# Tuning a minibinder against an HTH merR-type domain-containing protein

Target, an HTH merR-type domain-containing protein from Lactobacillaceae: MTTYKIGEVTKITHLSADTIRFYEKKDLCKIKRDSNGQRIFDENDLEWLYFIQQLKAVKMELNQIKEYGKLKRVGTKTLPQRIDFLYQHQAKLIAQQKNLAEIIKKMEEKIKKTKKKMT

Starting binder: SDADEEPRELTPRDREVIALLLAELRAALAEAKSNANAQFYIRVYRKEAREFGLGLAMRGAIDELKREVNARWPEEAPETEARSARAEREEAAQ

Every structure and effect on binding described here came from computation, not from experiment.

## F40E+Y45F

In the binder's second helix, F40 lay against target I12, T13, L46, E47 and Y50, while Y45 packed on and hydrogen-bonded to target Y50. With F40E+Y45F, the complex was predicted to form far less readily. No reliable binding mode emerged. A charge in a largely nonpolar patch and the loss of a hydroxyl could each have contributed.

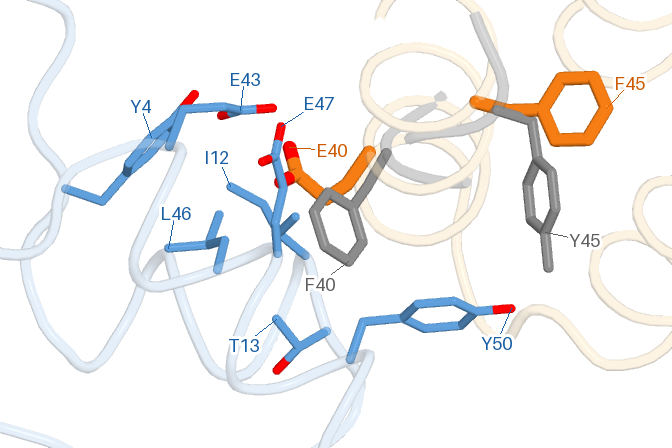
F40E+Y45F on the parent's pose near target I12, L46 and Y50, with old side chains gray, new ones orange and target residues blue. Each close-up shows one of several predicted models, with close polar atoms joined by dashes; the text counts only contacts that most of the models share.

## A28R+Y45P+K47F

Binder A28, in helix 1, grazed target Y50, Y45's partner. Binder K47, in helix 2, formed a salt bridge with target E47 and a hydrogen bond with target N44. The model suggested that these substitutions left affinity much lower, and it could not place the mutant with confidence. Proline probably disturbed the helix, and phenylalanine could make neither of lysine's polar bonds.

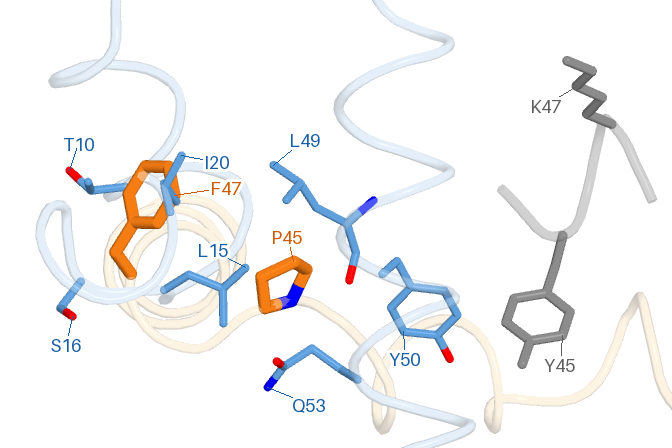
K47F and Y45P on the parent's pose, with target L49, Y50 and Q53.

## F40V+Y41L+V44N

Binder F40, Y41 and V44 all packed on target Y50 from helix 2. The mutant's predicted interaction lost a great deal of strength against the parent sequence. Its position was uncertain, plausibly because two smaller side chains and a polar one stripped away the nonpolar surface around that tyrosine.

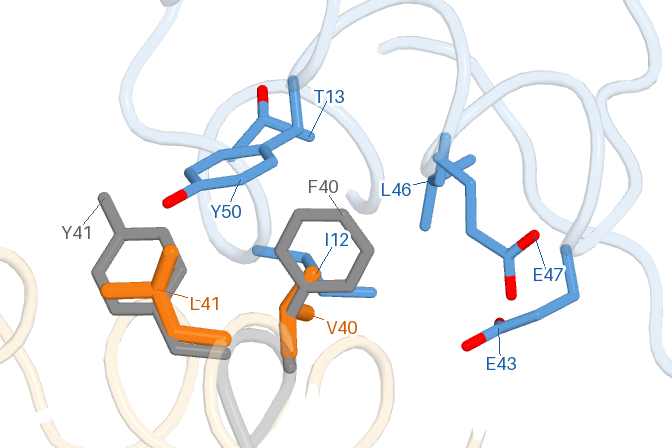
F40V and Y41L on the parent's pose, with target I12, L46 and Y50.

## N37L+Y41F

Binder N37, in helix 2, hydrogen-bonded to the backbone of target I12, and Y41 rested on target Y50. The computed call for N37L+Y41F was a large loss. No dependable pose was found. Leucine's side chain cannot hydrogen-bond, which offered one explanation, although Y41 had changed too.

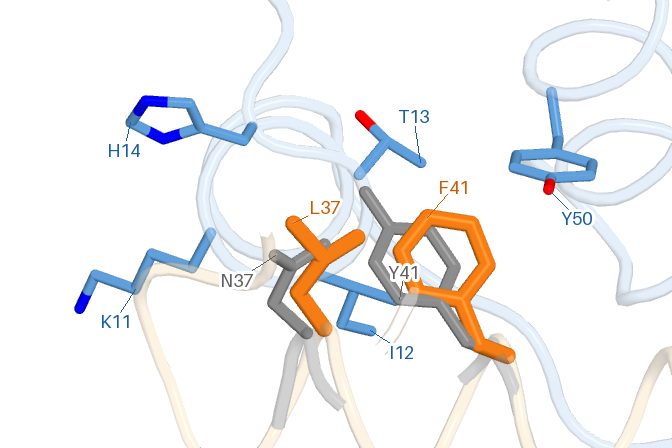
N37L+Y41F on the parent's pose, with target I12, H14 and Y50.

## K33M+F40L+Y45S

Binder K33 reached from a loop to target H14, while F40 and Y45 both met target Y50. Following these substitutions, the binder was expected to bind far less tightly. It had no settled placement. Losing two aromatic rings may have removed too much packing, but no single substitution could be blamed.

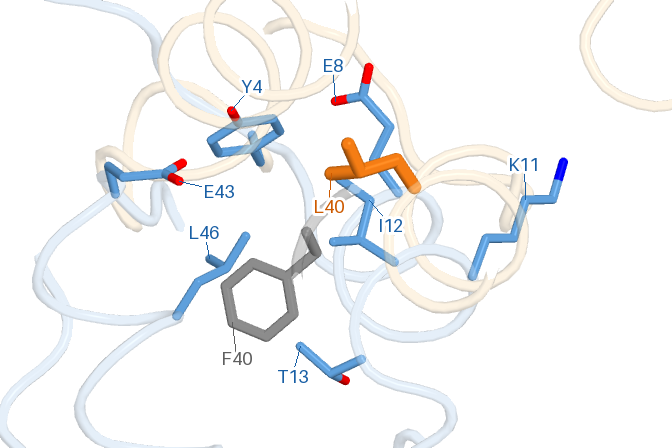
F40L on the parent's pose, with target I12, T13 and L46.

## Y41F+P78R

Binder Y41 packed on target Y50, whereas P78, in helix 4, had no lasting target contact. Under Y41F+P78R, modelled binding was essentially unaffected, and the parent sequence was retained. F41 still packed on Y50, and R78 found no partner. The hydroxyl at 41 thus seemed dispensable, pointing to N37L as the likelier cause of the N37L+Y41F loss.

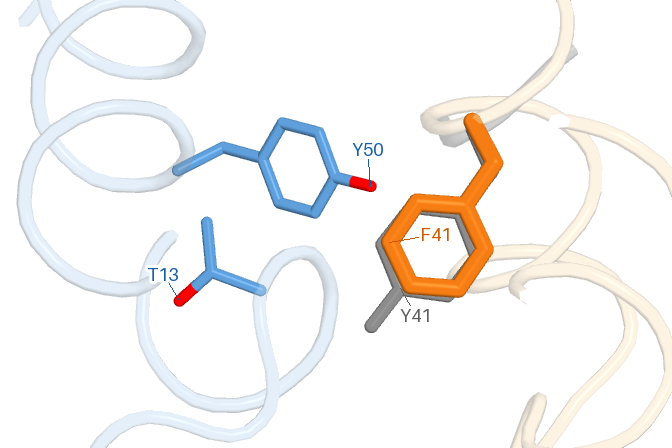
Y41F with target T13 and Y50.

## S34K+N37Y

Binder S34, in the loop, brushed target K11, and N37 bonded to the target I12 backbone. With S34K+N37Y, the complex was predicted to form much less readily. The model settled on no convincing arrangement. Tyrosine may have been too bulky for asparagine's place, and the new lysine may have repelled K11.

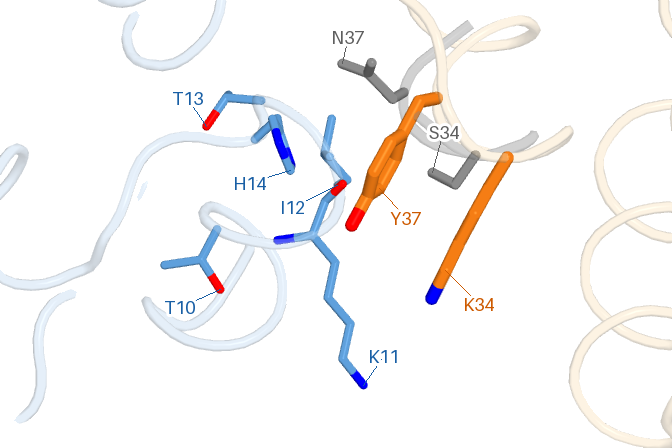
N37Y and S34K on the parent's pose, with target K11, I12 and H14.

## A36T+E48Q

In helix 2, binder A36 only skimmed target I12, and E48 had no consistent contact. The model suggested that A36T+E48Q left affinity higher than before, and this mutant became the parent sequence. T36 packed on I12, and Q48 lightly touched target F51. Threonine's extra bulk may have filled a gap, while glutamine removed a negative charge near target E47. Their shares of the gain were not separated.

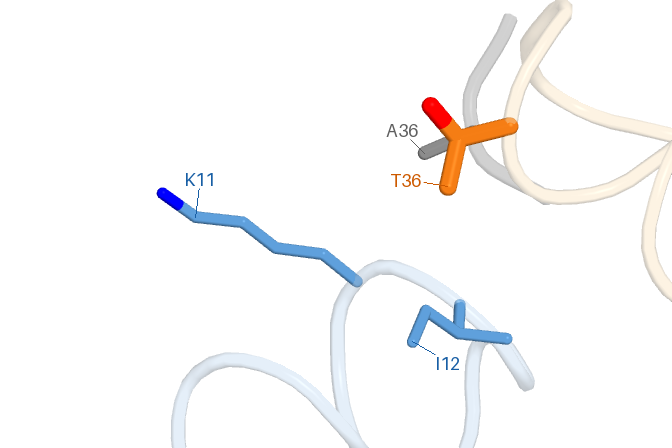
A36T with target K11 and I12.

## R43K+Y45F

Binder R43, in helix 2, formed a salt bridge with target E43, and Y45 hydrogen-bonded to target Y50. Despite the conservative chemistry, the predicted interaction was far weaker than that of the parent sequence. K43 kept the salt bridge and F45 kept its packing, but the hydrogen bond disappeared. That missing bond may have mattered, as may lysine's more limited hydrogen bonding compared with arginine.

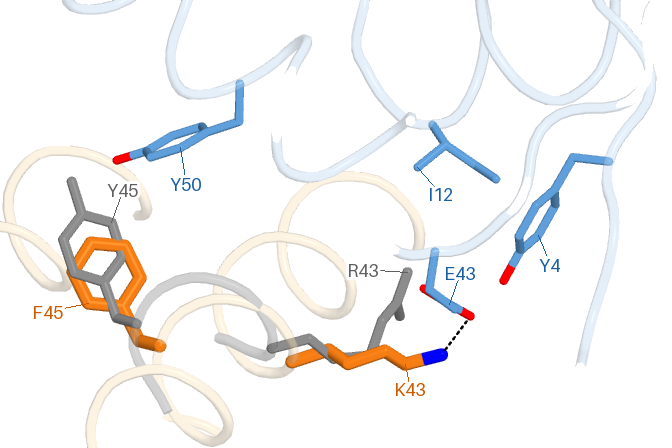
R43K+Y45F with target E43 and Y50.

## T36L+N37V+E51H

Binder T36 and N37 both engaged target I12, while E51, further along helix 2, made no regular contact. The computed call was a heavy loss. The mutant could not be positioned reliably. Valine lacked asparagine's amide, and leucine may have crowded I12.

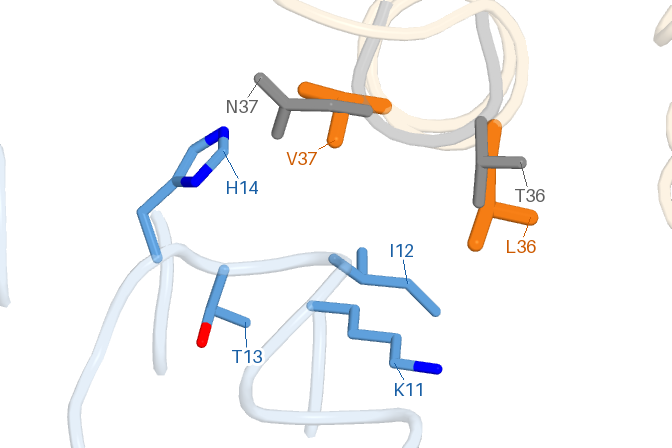
N37V and T36L with target K11, I12 and T13.

## Y45L+Q48H

Binder Y45 packed on and bonded to target Y50, and Q48 grazed target F51. This mutant was expected to bind about as tightly as the parent sequence, which stayed in place. L45 still packed on Y50, H48 hydrogen-bonded to target E47, and binder E24 gained a hydrogen bond to Y50. These new bonds may have compensated for the missing hydroxyl, so tyrosine at 45 did not appear essential.

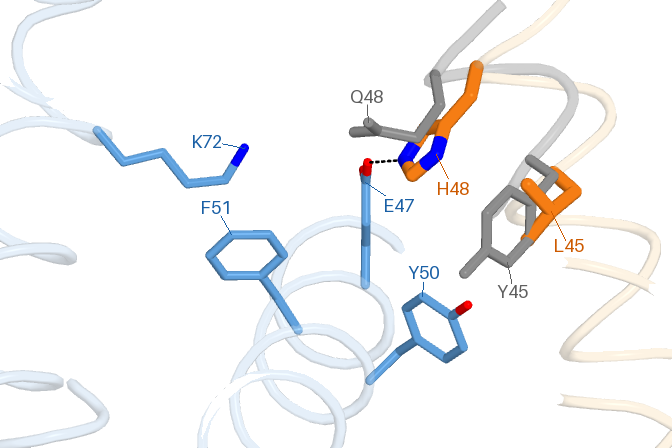
Y45L+Q48H with target E47, Y50 and F51.

## R15E+E68Q+A87L

Binder R15, E68 and A87, in helices 1, 3 and 4 respectively, had no persistent target contacts. Under these substitutions, modelled binding was better, and the mutant became the parent sequence. L87 packed on target T2 and E43. Nearby, binder R86 hydrogen-bonded to T2, and binder E90 packed on target M1 and bonded to the T2 backbone. E15 and Q68 still lacked partners. Leucine plausibly helped helix 4 form a second contact patch, although it was not tested alone.

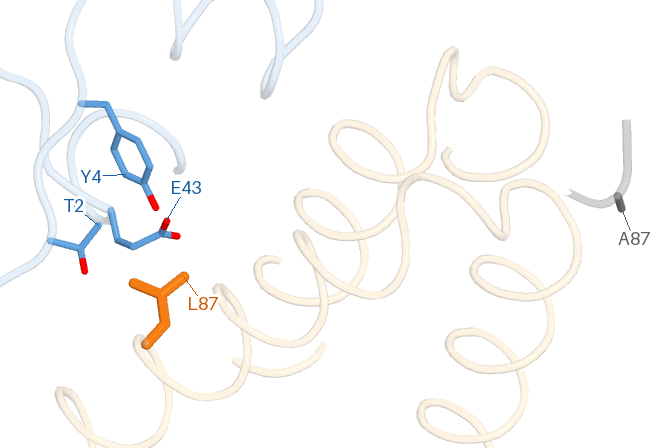
A87L with target T2, Y4 and E43, the old binder overlaid on the new pose.

## E6P+A71R

Neither binder E6, in the N-terminal loop, nor A71, in helix 3, steadily touched the target. With E6P+A71R, the complex was predicted to form more readily, and both substitutions joined the parent sequence. Neither new residue gained a stable contact, so the contacts did not explain the improvement.

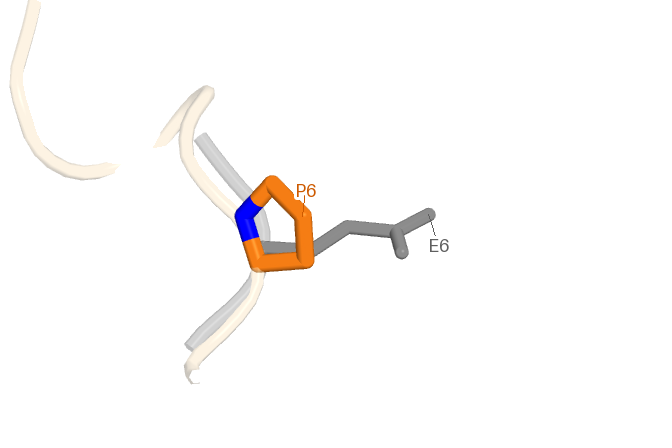
E6P, with no target residue close enough to be drawn.

## N37Q+Q48E

Binder N37 bonded to the target I12 backbone, and Q48 by now packed on target F51. The model suggested that N37Q+Q48E left affinity lower. Q37 packed on target H14 but lost the backbone bond, while E48 kept F51 and added a salt bridge to target K72. An amide one carbon longer apparently missed the required geometry, though restoring the charge at 48 may also have hurt.

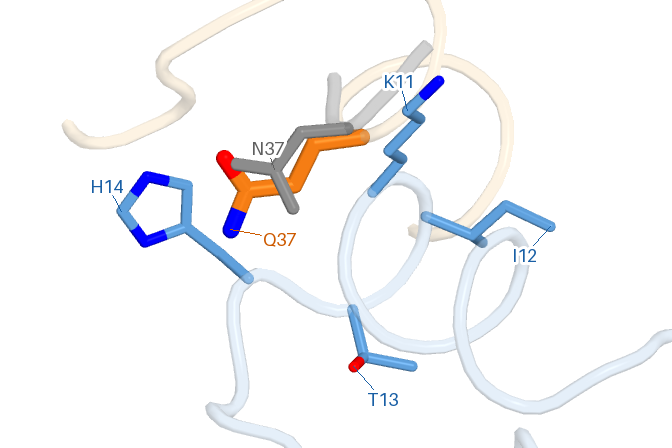
N37Q with target I12, T13 and H14.

## T36E+E90R

Binder T36 packed on target I12, while E90 packed on target M1 and T2 and hydrogen-bonded to T2's backbone and side chain. The predicted interaction lost strength against the parent sequence. E36 still met I12, but R90 had no steady contact, and binder R86 and L87 also lost T2. Arginine cannot accept hydrogen bonds as glutamate does, which probably loosened this patch. A cost from T36E could not be excluded.

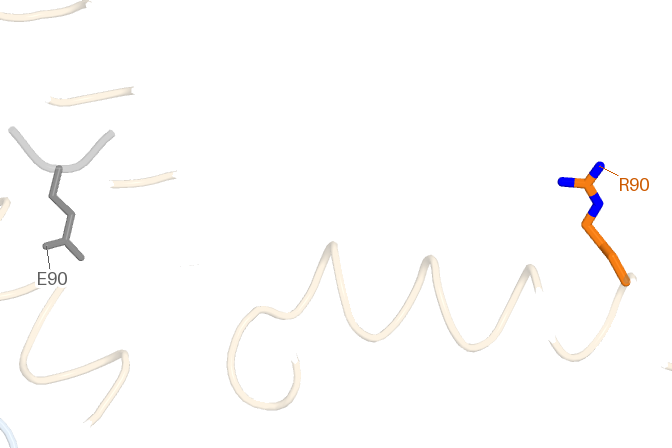
E90R, with the old binder overlaid on the new pose and no target residue close enough to be drawn.

## T36W+N37W+R83T

Binder T36 and N37 sat against target I12, and R83, in helix 4, brushed target Y4 and I12. The computed call was a steep loss. No trustworthy pose remained, perhaps because adjacent tryptophans overfilled the space beside I12 and displaced the backbone bond.

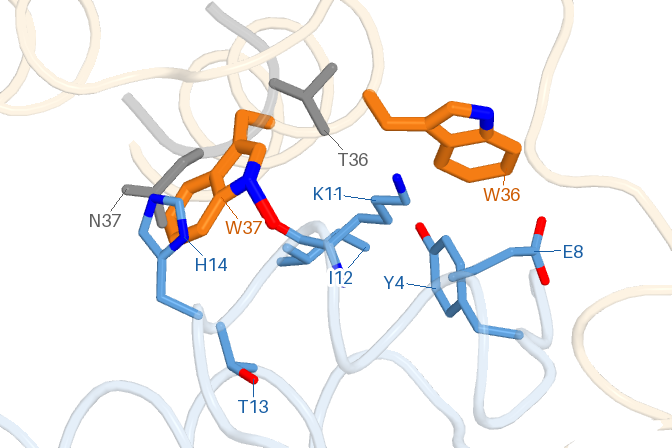
N37W and T36W with target K11, I12 and H14.

## Y45V+K47H

Binder Y45 engaged target Y50, and K47 bonded to target N44 and E47. Following Y45V+K47H, the binder was expected to bind about as tightly, so the parent sequence was kept. V45 lost steady contact, and H47 only grazed E47. However, binder E24 again hydrogen-bonded to Y50, and binder V44 gained packing on E47, possibly offsetting the losses.

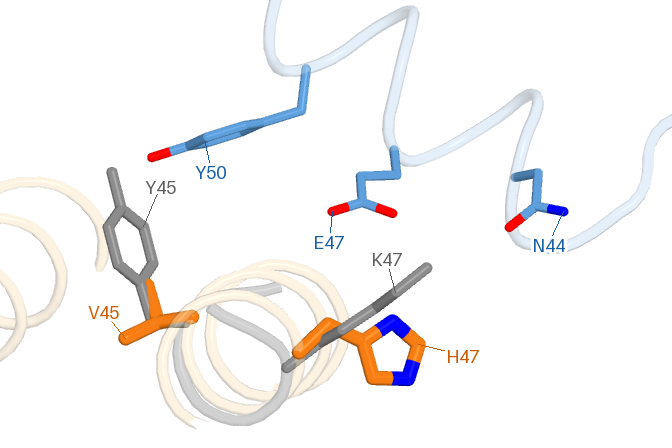
K47H and Y45V with target N44, E47 and Y50.

## The final design

The best design carried E6P+R15E+A36T+E48Q+E68Q+A71R+A87L. It was predicted to bind far better than the starting binder, with a confidently modelled interface.

Final binder: SDADEPPRELTPRDEEVIALLLAELRAALAEAKSNTNAQFYIRVYRKQAREFGLGLAMRGAIDELKRQVNRRWPEEAPETEARSARLEREEAAQ

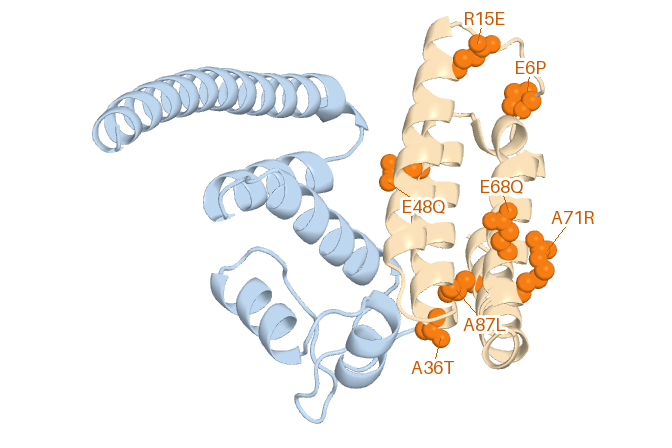
The final complex, with the target pale blue, the binder pale orange and side chains differing from the start as orange spheres.

## What the predictions favored

Binder helix 2 carried the main interface. The predictions favored asparagine at 37 for the target I12 backbone and phenylalanine at 40 for target I12, T13, L46 and Y50. Every mutant replacing either fared worse, although each carried other substitutions. Target Y50 seemed to want nonpolar packing, supplied by an aromatic ring at 41 and valine at 44, plus a hydrogen-bond partner, either binder Y45 or E24.

Around this core, the favored design had a modest threonine at 36, arginine at 43 facing target E43, and neutral glutamine at 48 against target F51. Lysine at 47 paired with target E47 but appeared replaceable. In helix 4, binder R86, L87 and E90 added hydrogen bonds and packing at the target's N-terminus.

The predictions argued against bulky residues at 36 and 37, a smaller or charged residue at 40, proline within helix 2, a charge reversal at 90, and leaving target Y50 without a hydrogen bond.